User: The target is a response regulator receiver from Verrucomicrobiota: MNTILLVEDDPACAAMLRTALNTFGHQVVLAPDGKQALRLFDPQSMNVAVVDLMMPEMDGMELIMRLQEREPGVRVIAMTGGGRGKPEAYLRMAERLGAVKSLAKPFPLEALRQAVGECLDA
The starting nanobody, numbered sequentially, is: EVQLLESGGGLVQPGGSLRLSCAASGRTLSNYYMGWFRQAPGKGREFVATIKWGDGLTYYGDSVKGRFTISRDNSKNTAYLQMNSLRAEDTAVYYCAAARRLYDILGSGEDPDYWGQGTQVTVSS

Computed backbone of the complex, before any changes:
Amino acid sequence: MNTILLVEDDPACAAMLRTALNTFGHQVVLAPDGKQALRLFDPQSMNVAVVDLMMPEMDGMELIMRLQEREPGVRVIAMTGGGRGKPEAYLRMAERLGAVKSLAKPFPLEALRQAVGECLDA
Amino acid sequence: EVQLLESGGGLVQPGGSLRLSCAASGRTLSNYYMGWFRQAPGKGREFVATIKWGDGLTYYGDSVKGRFTISRDNSKNTAYLQMNSLRAEDTAVYYCAAARRLYDILGSGEDPDYWGQGTQVTVSS
């Protein structure tokens, strides 16, 4: 049984995504920012993290690097609606930093289900 | 106001080494990322390497990984780029930059807060 680390600072988005992941059959630990994500991360139970790139203080790109440093095997799914730039550029860079999947907001919840499933099958 | 000043550029033979310095003045950069970028004639600006002042977290571009090392000296408010095993393809103007967020350094659609003026590195026989 795997627990997913969900990192999202917008409470409405976080609640929606947690509900979706629960409906897909996964347990979720929600972190509202990167600092809390690092504190809550447990490599023994969390093999997948869903990370919003655009967060205050510690952005999601930094978080990807720090999670990978702690546990190289963690599978990170990056997501973003794009800050001032284009979401594709941010997502490409997140993948170069080690994210294994990327989702541009808005995305259908089926895309999240599929991305998480693929990360857990690997 | 922050000013970034690059130095250490020059002419070097292939296989040689060079160390670039980026001195920052004006304020403490403890929460900043310092980055190096380069631009060859007729090409776009390319990310080279970055370091976070506060704890030394580093990241390298694929074309320089294993050959270049970024470091910092907080007492001198200076970042360094040690460039080893230089190739003709490394010829470029090298720019230092600073930003508060990593995605501003990695070229993900927002500009760094500060840029230096650049220093020329030429790798030639």
Every structure and binding outcome here is computed, not measured.

What's the likely effect of changing tyrosine 103 to isoleucine and leucine 106 to isoleucine in the binder's CDR3? Tyr103 packs against the target's Met54, Asp59, Met61 and Tyr90, and Leu106 against its Met93 and Leu97.

Reply: A predicted gain in binding, so this mutant becomes the template. Ile103 keeps those neighbors, reaches the target's Leu53 and adds a backbone hydrogen bond to its Asp59, while Ile106 keeps the same partners. A compact side chain may fit this mostly hydrophobic patch better, though neither change is tested alone.

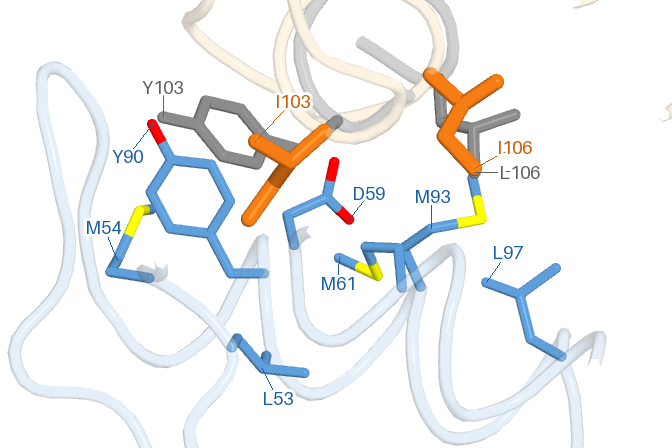
Tyrosine 103 to isoleucine and leucine 106 to isoleucine, with old side chains gray, new ones orange and target residues, including Met61, Tyr90 and Met93, blue. Throughout, dashed lines are the polar contacts of just the one model drawn; some don't hold up in repeat predictions, and the text doesn't count them.

User: True or false: asparagine 31 to aspartate with aspartate 111 to leucine would favor predicted binding. Asn31 in CDR1 has no lasting target contact, and Asp111 in CDR3 grazes the target's Arg84.

Reply: True, by prediction, and both changes join the template. Asp31 makes no lasting contact either, but Leu111 packs against Arg84. The binder's Arg101 gains contact with the target's Pro56 and Glu57, and its Ser108 a backbone hydrogen bond to the target's Tyr90. CDR3 may sit more snugly, but the credit can't be divided.

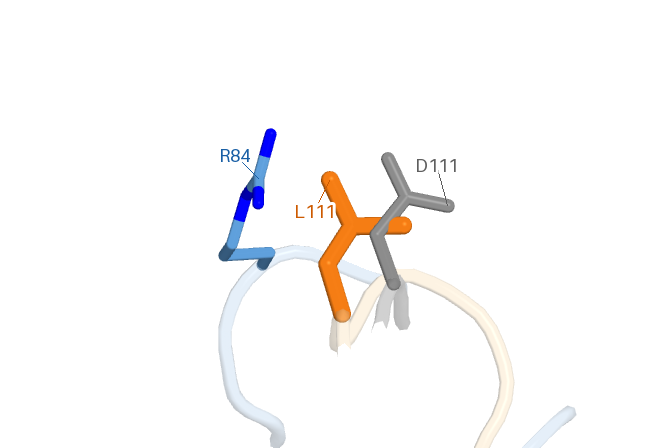
Aspartate 111 to leucine, beside the target's Arg84.

User: After glutamate 110 to valine, is the binder predicted to bind more or less avidly? Glu110 packs against the target's Arg84 and Tyr90, hydrogen bonding to the first's backbone and to the second.

Reply: Less avidly, the predictions suggest. Val110 only brushes those residues. Short and nonpolar, it probably lacks both the reach and the hydrogen bonding this site favors.

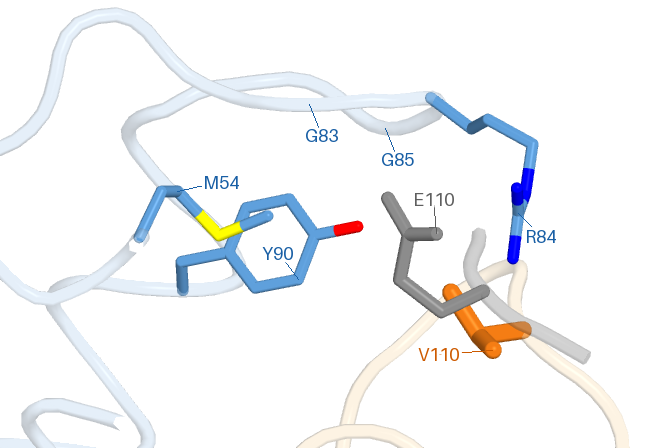
Glutamate 110 to valine, near the target's Arg84 and Tyr90.

User: What happens to predicted affinity with glycine 109 to threonine and glutamate 110 to isoleucine? The binder's Gly109 makes a backbone hydrogen bond to the target's Arg84, beside Glu110's bonds.

Reply: Predicted affinity falls sharply. Thr109 just skims the target's Arg84, Gly85 and Tyr90, and Ile110 holds no stable contact. Losing hydrogen bonds at both positions probably loosens this stretch of CDR3.

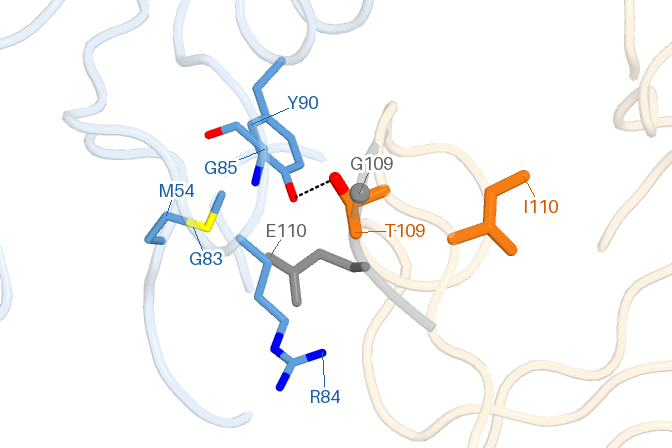
Glycine 109 to threonine and glutamate 110 to isoleucine, near the target's Arg84, Gly85 and Tyr90.

User: What's the likely effect of lysine 52 to glycine in CDR2? Lys52 packs and forms a salt bridge with the target's Glu62, and lies near its similarly charged Arg66.

Reply: A large predicted loss, and the binder can't be placed reliably on the target. With no new contacts to read, I can only infer that the salt bridge and packing outweigh any repulsion from Arg66.

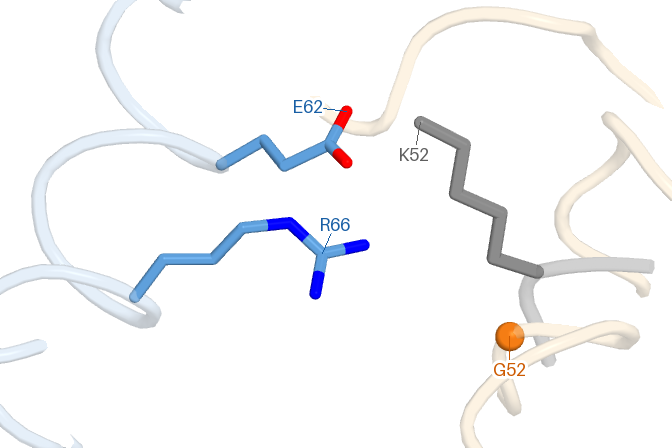
Lysine 52 to glycine, with the target's Glu62 and Arg66.

User: True or false: serine 108 to arginine would favor predicted binding. The binder's Ser108 has that backbone hydrogen bond to the target's Tyr90.

Reply: False; it is expected to disfavor binding. The bond disappears, and Arg108 merely grazes the target's Gly85. The long, charged side chain may shift the loop without finding a partner.

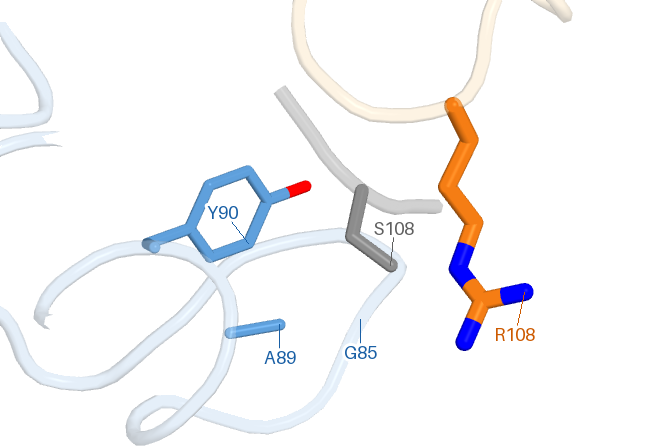
Serine 108 to arginine, near the target's Gly85, Ala89 and Tyr90.

User: After leucine 57 to phenylalanine and leucine 102 to phenylalanine, is predicted binding more or less avid? Leu57 in CDR2 rests on the target's Met65. Leu102 in CDR3 packs against its Met61 and Glu62, with a backbone hydrogen bond to its Asp59.

Reply: Much less avid, as modelled. Phe57 adds contact with the target's Arg66, and Phe102 with Met65. However, the binder's Arg101 loses the target's Met55 and Pro56, and its Tyr59 loses the target's Met93. The bulkier rings may push neighboring residues out of place.

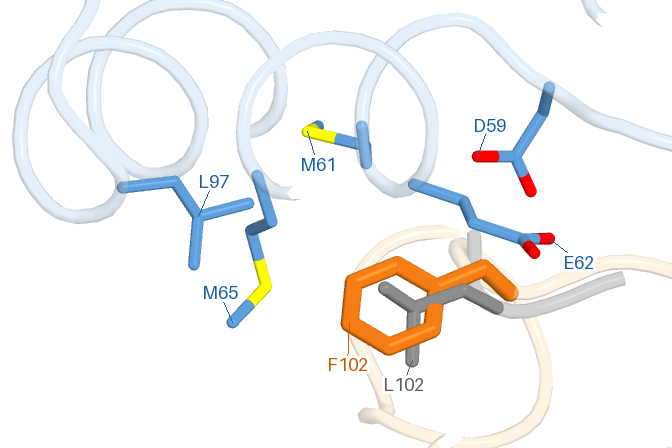
Leucine 102 to phenylalanine, among the target's Asp59, Met61, Glu62 and Met65.

User: What happens to computed affinity if leucine 102 to phenylalanine comes with isoleucine 106 to leucine instead? Leu102 has the contacts just described, and Ile106 touches the target's Met93.

Reply: Computed affinity falls. Leu106 still touches Met93 and Phe102 again reaches the target's Met65, but the binder's Arg101 and Tyr59 lose the same contacts. That repetition points toward the ring at 102, without isolating it.

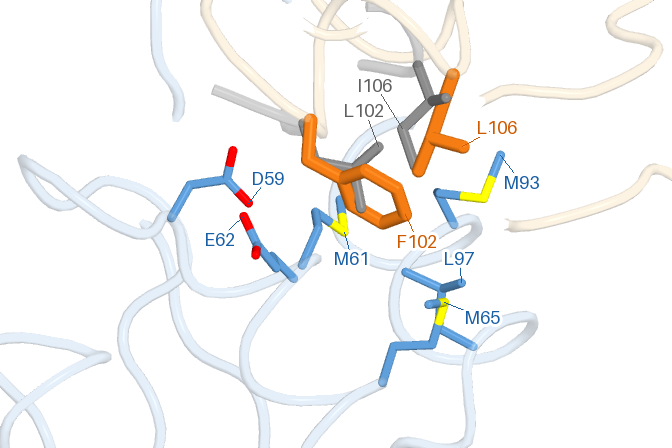
Leucine 102 to phenylalanine and isoleucine 106 to leucine, near the target's Met61, Met65 and Met93.

User: What's the likely effect of arginine 101 to asparagine with serine 108 to glycine? Arg101 hydrogen bonds to the backbone of the target's Met55 and lies along its Pro56, Glu57 and Asp59. Ser108 bonds to its Tyr90.

Reply: A predicted loss in binding. Both new residues make only glancing contact, and the binder's Glu110 loses its two hydrogen bonds. Asparagine seems too short to span this acidic target loop, though the glycine may contribute too.

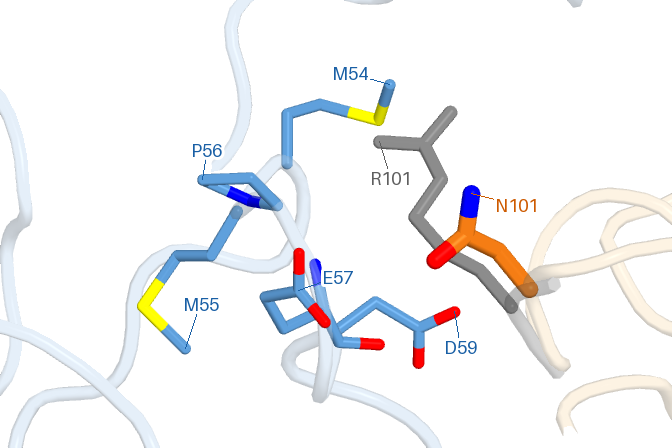
Arginine 101 to asparagine, beside the target's Met55, Glu57 and Asp59.

User: True or false: leucine 57 to tyrosine with arginine 101 to tryptophan would favor predicted binding. The old side chains meet the target's Met65 and that acidic loop, respectively.

Reply: False; predicted binding is far weaker. Tyr57 spreads across the target's Glu62, Met65 and Arg66 and hydrogen bonds to its Glu69. Trp101 packs against the target's Met54, Met55, Asp59 and Arg84, without arginine's hydrogen bond. The binder's Tyr59 also leaves the target's Met93 and Leu97, so the new contacts may come at the expense of the overall fit.

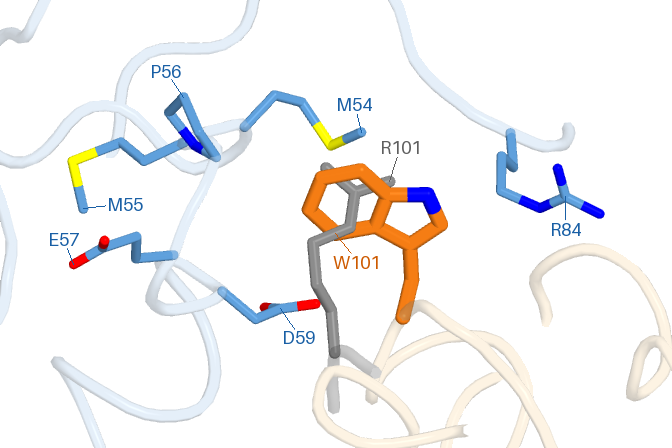
Arginine 101 to tryptophan, near the target's Met54, Met55, Asp59 and Arg84.

User: After leucine 57 to isoleucine alone, is binding expected to be more or less avid? The binder's Leu57 sits against the target's Met65.

Reply: Far less avid, it is predicted, and no trustworthy bound arrangement emerges, so contacts can't explain it. Since both aromatic replacements also appear in losing mutants, leucine's particular shape may matter here.

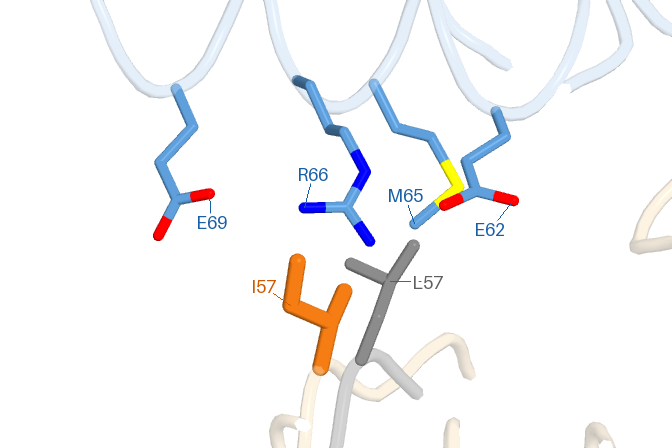
Leucine 57 to isoleucine, with the target's Met65 and Arg66.

User: What happens to modelled affinity with tyrosine 33 to arginine and glutamate 110 to proline? Tyr33 in CDR1 packs against and hydrogen bonds to the target's Glu62, while Glu110 holds its Arg84 and Tyr90.

Reply: Predicted affinity drops steeply. Arg33 forms a salt bridge with Glu62 but loses the packing, and Pro110 makes no lasting contact. Losing glutamate's bonds probably hurts again, and proline may distort the loop; arginine's own effect is unclear.

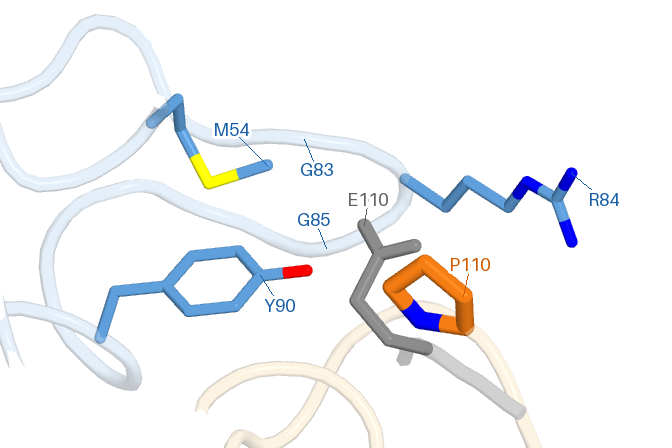
Glutamate 110 to proline, near the target's Arg84 and Tyr90.

User: What's the likely effect of arginine 101 to tyrosine? Arg101 runs along the target's loop from Met55 to Asp59.

Reply: A computed loss in binding. Tyr101 packs against the target's Glu57 and Asp59 but gives up Pro56 and the hydrogen bond to Met55. A neutral ring presumably can't match a long, positive hydrogen bond donor beside these acidic residues.

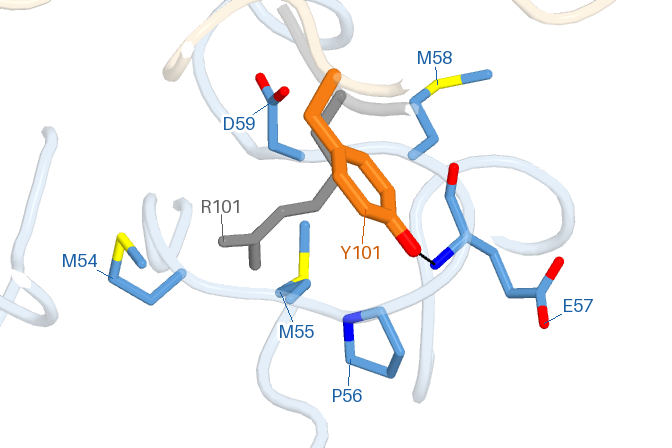
Arginine 101 to tyrosine, beside the target's Met55, Pro56, Glu57 and Asp59.

User: True or false: isoleucine 103 to tyrosine with glycine 109 to proline would favor predicted binding. Ile103 contacts the target's Leu53, Met54, Asp59, Met61 and Tyr90, and Gly109's backbone bonds to its Arg84.

Reply: False; it is predicted to disfavor binding strongly. Tyr103 touches the target's Met61, Tyr90 and Met93 but loses Leu53, Met54 and Asp59. Pro109, which is rigid and has no backbone hydrogen to donate, keeps no stable contact. Either change could unseat CDR3.

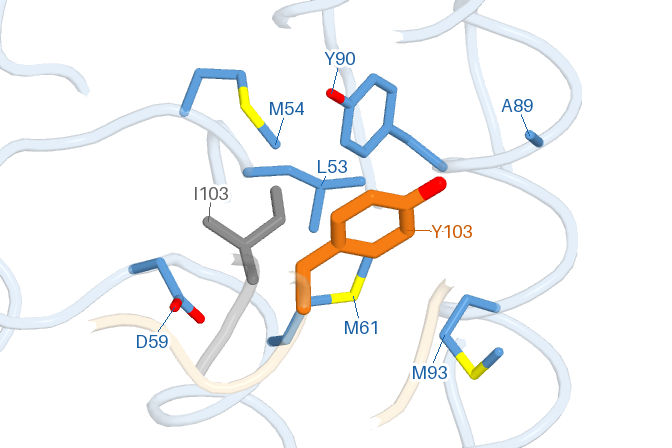
Isoleucine 103 to tyrosine, among the target's Leu53, Met61, Tyr90 and Met93.

User: After arginine 101 to asparagine and leucine 102 to phenylalanine, is computed binding more or less avid? Together the old residues cover the target's Met55, Pro56, Glu57, Asp59, Met61 and Glu62.

Reply: Much less avid, by prediction. Asn101 hardly meets the target, while Phe102 extends to its Met65 and Leu97. The binder's Asp104 and Glu110 gain salt bridges to the target's Arg84, but its Ile103 slips off the target's Leu53, suggesting a shifted loop that new charge pairs can't compensate for.

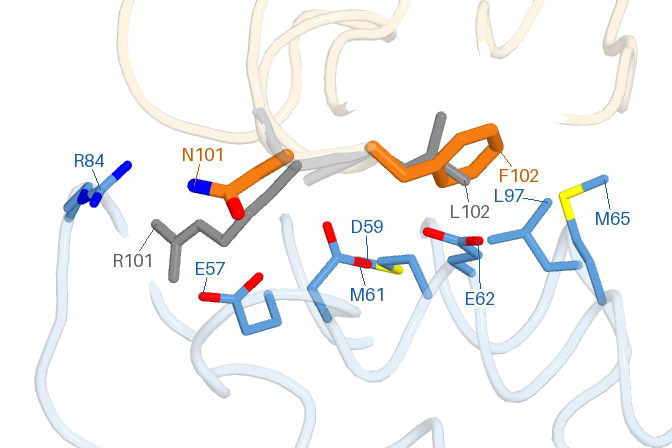
Arginine 101 to asparagine and leucine 102 to phenylalanine, near the target's Glu57, Asp59, Met61 and Met65.

User: What happens to predicted affinity with arginine 101 to glycine, removing the side chain that lies along the target's acidic loop?

Reply: Modelled affinity falls a long way. Gly101 only brushes the target's Asp59, and the binder's Tyr33, Leu57 and Tyr59 lose packing too. Arginine seems to help position the whole binder, and glycine's flexibility may add to the cost.

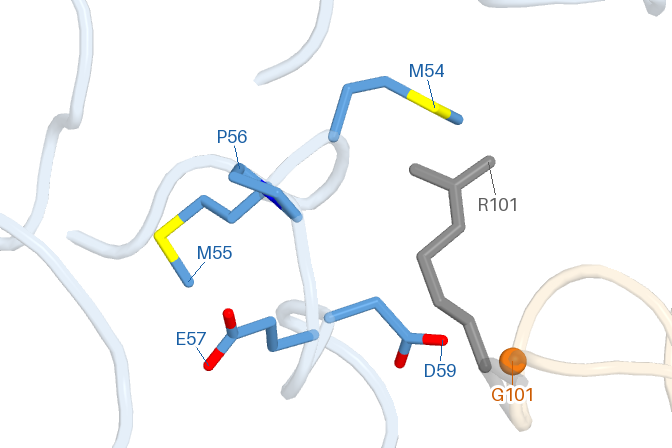
Arginine 101 to glycine, beside the target's Met55, Pro56, Glu57 and Asp59.

User: What's the likely effect of tyrosine 33 to phenylalanine? The binder's Tyr33 packs against the target's Glu62 and hydrogen bonds to it.

Reply: A predicted gain in binding, and this mutant becomes the template. Phe33 keeps the packing without the hydrogen bond, and the binder's Leu57 gains contact with the target's Arg66. The ring appears to matter more than its hydroxyl, perhaps because the binder's Lys52 already gives Glu62 a polar partner.

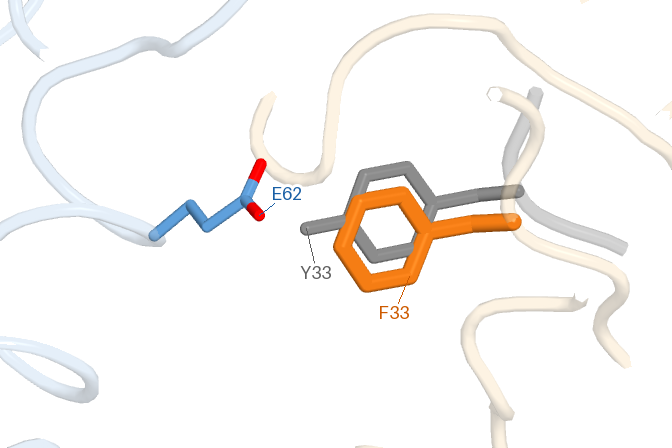
Tyrosine 33 to phenylalanine, against the target's Glu62.

User: Which design is best overall, and what does this target want from a binder?

Reply: The best carries Asp31, Phe33, Ile103, Ile106 and Leu111. It is predicted to bind far better than the starting nanobody, with a confidently modelled interface. Its sequence is: EVQLLESGGGLVQPGGSLRLSCAASGRTLSDYFMGWFRQAPGKGREFVATIKWGDGLTYYGDSVKGRFTISRDNSKNTAYLQMNSLRAEDTAVYYCAAARRLIDIIGSGELPDYWGQGTQVTVSS

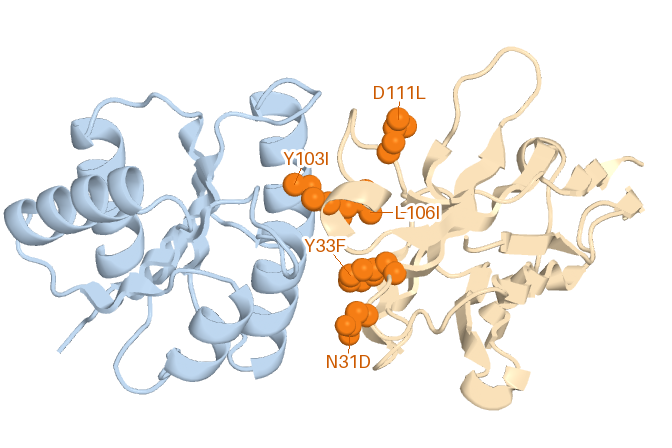
The final complex, with the target pale blue, the binder pale orange and side chains that differ from the start as orange spheres.

The predictions favor aliphatic side chains at binder positions 57, 102, 103 and 106. Together with the binder's Tyr59, they cover the target's hydrophobic surface around Met61, Met65, Tyr90, Met93 and Leu97. Leucine is preferred at 57 and 102, while the isoleucines at 103 and 106 are supported as a pair.

Around that core, the predictions favor well-placed polar partners: Arg101 along the target's acidic loop, Lys52 with Phe33 at its Glu62, and Glu110 at its Arg84 and Tyr90, beside the small Ser108 and Gly109. The binder's Asp55 also pairs with the target's Arg66, though no mutant tests it.

They argue against replacing the binder's Lys52, Arg101 or Glu110, and against isoleucine at 57 or arginine at 108. Mutants with aromatic rings at 57 or 102, or proline at 109 or 110, also fare worse, though always with a second change. Extra contacts at one position are a poor guide when established ones are lost elsewhere.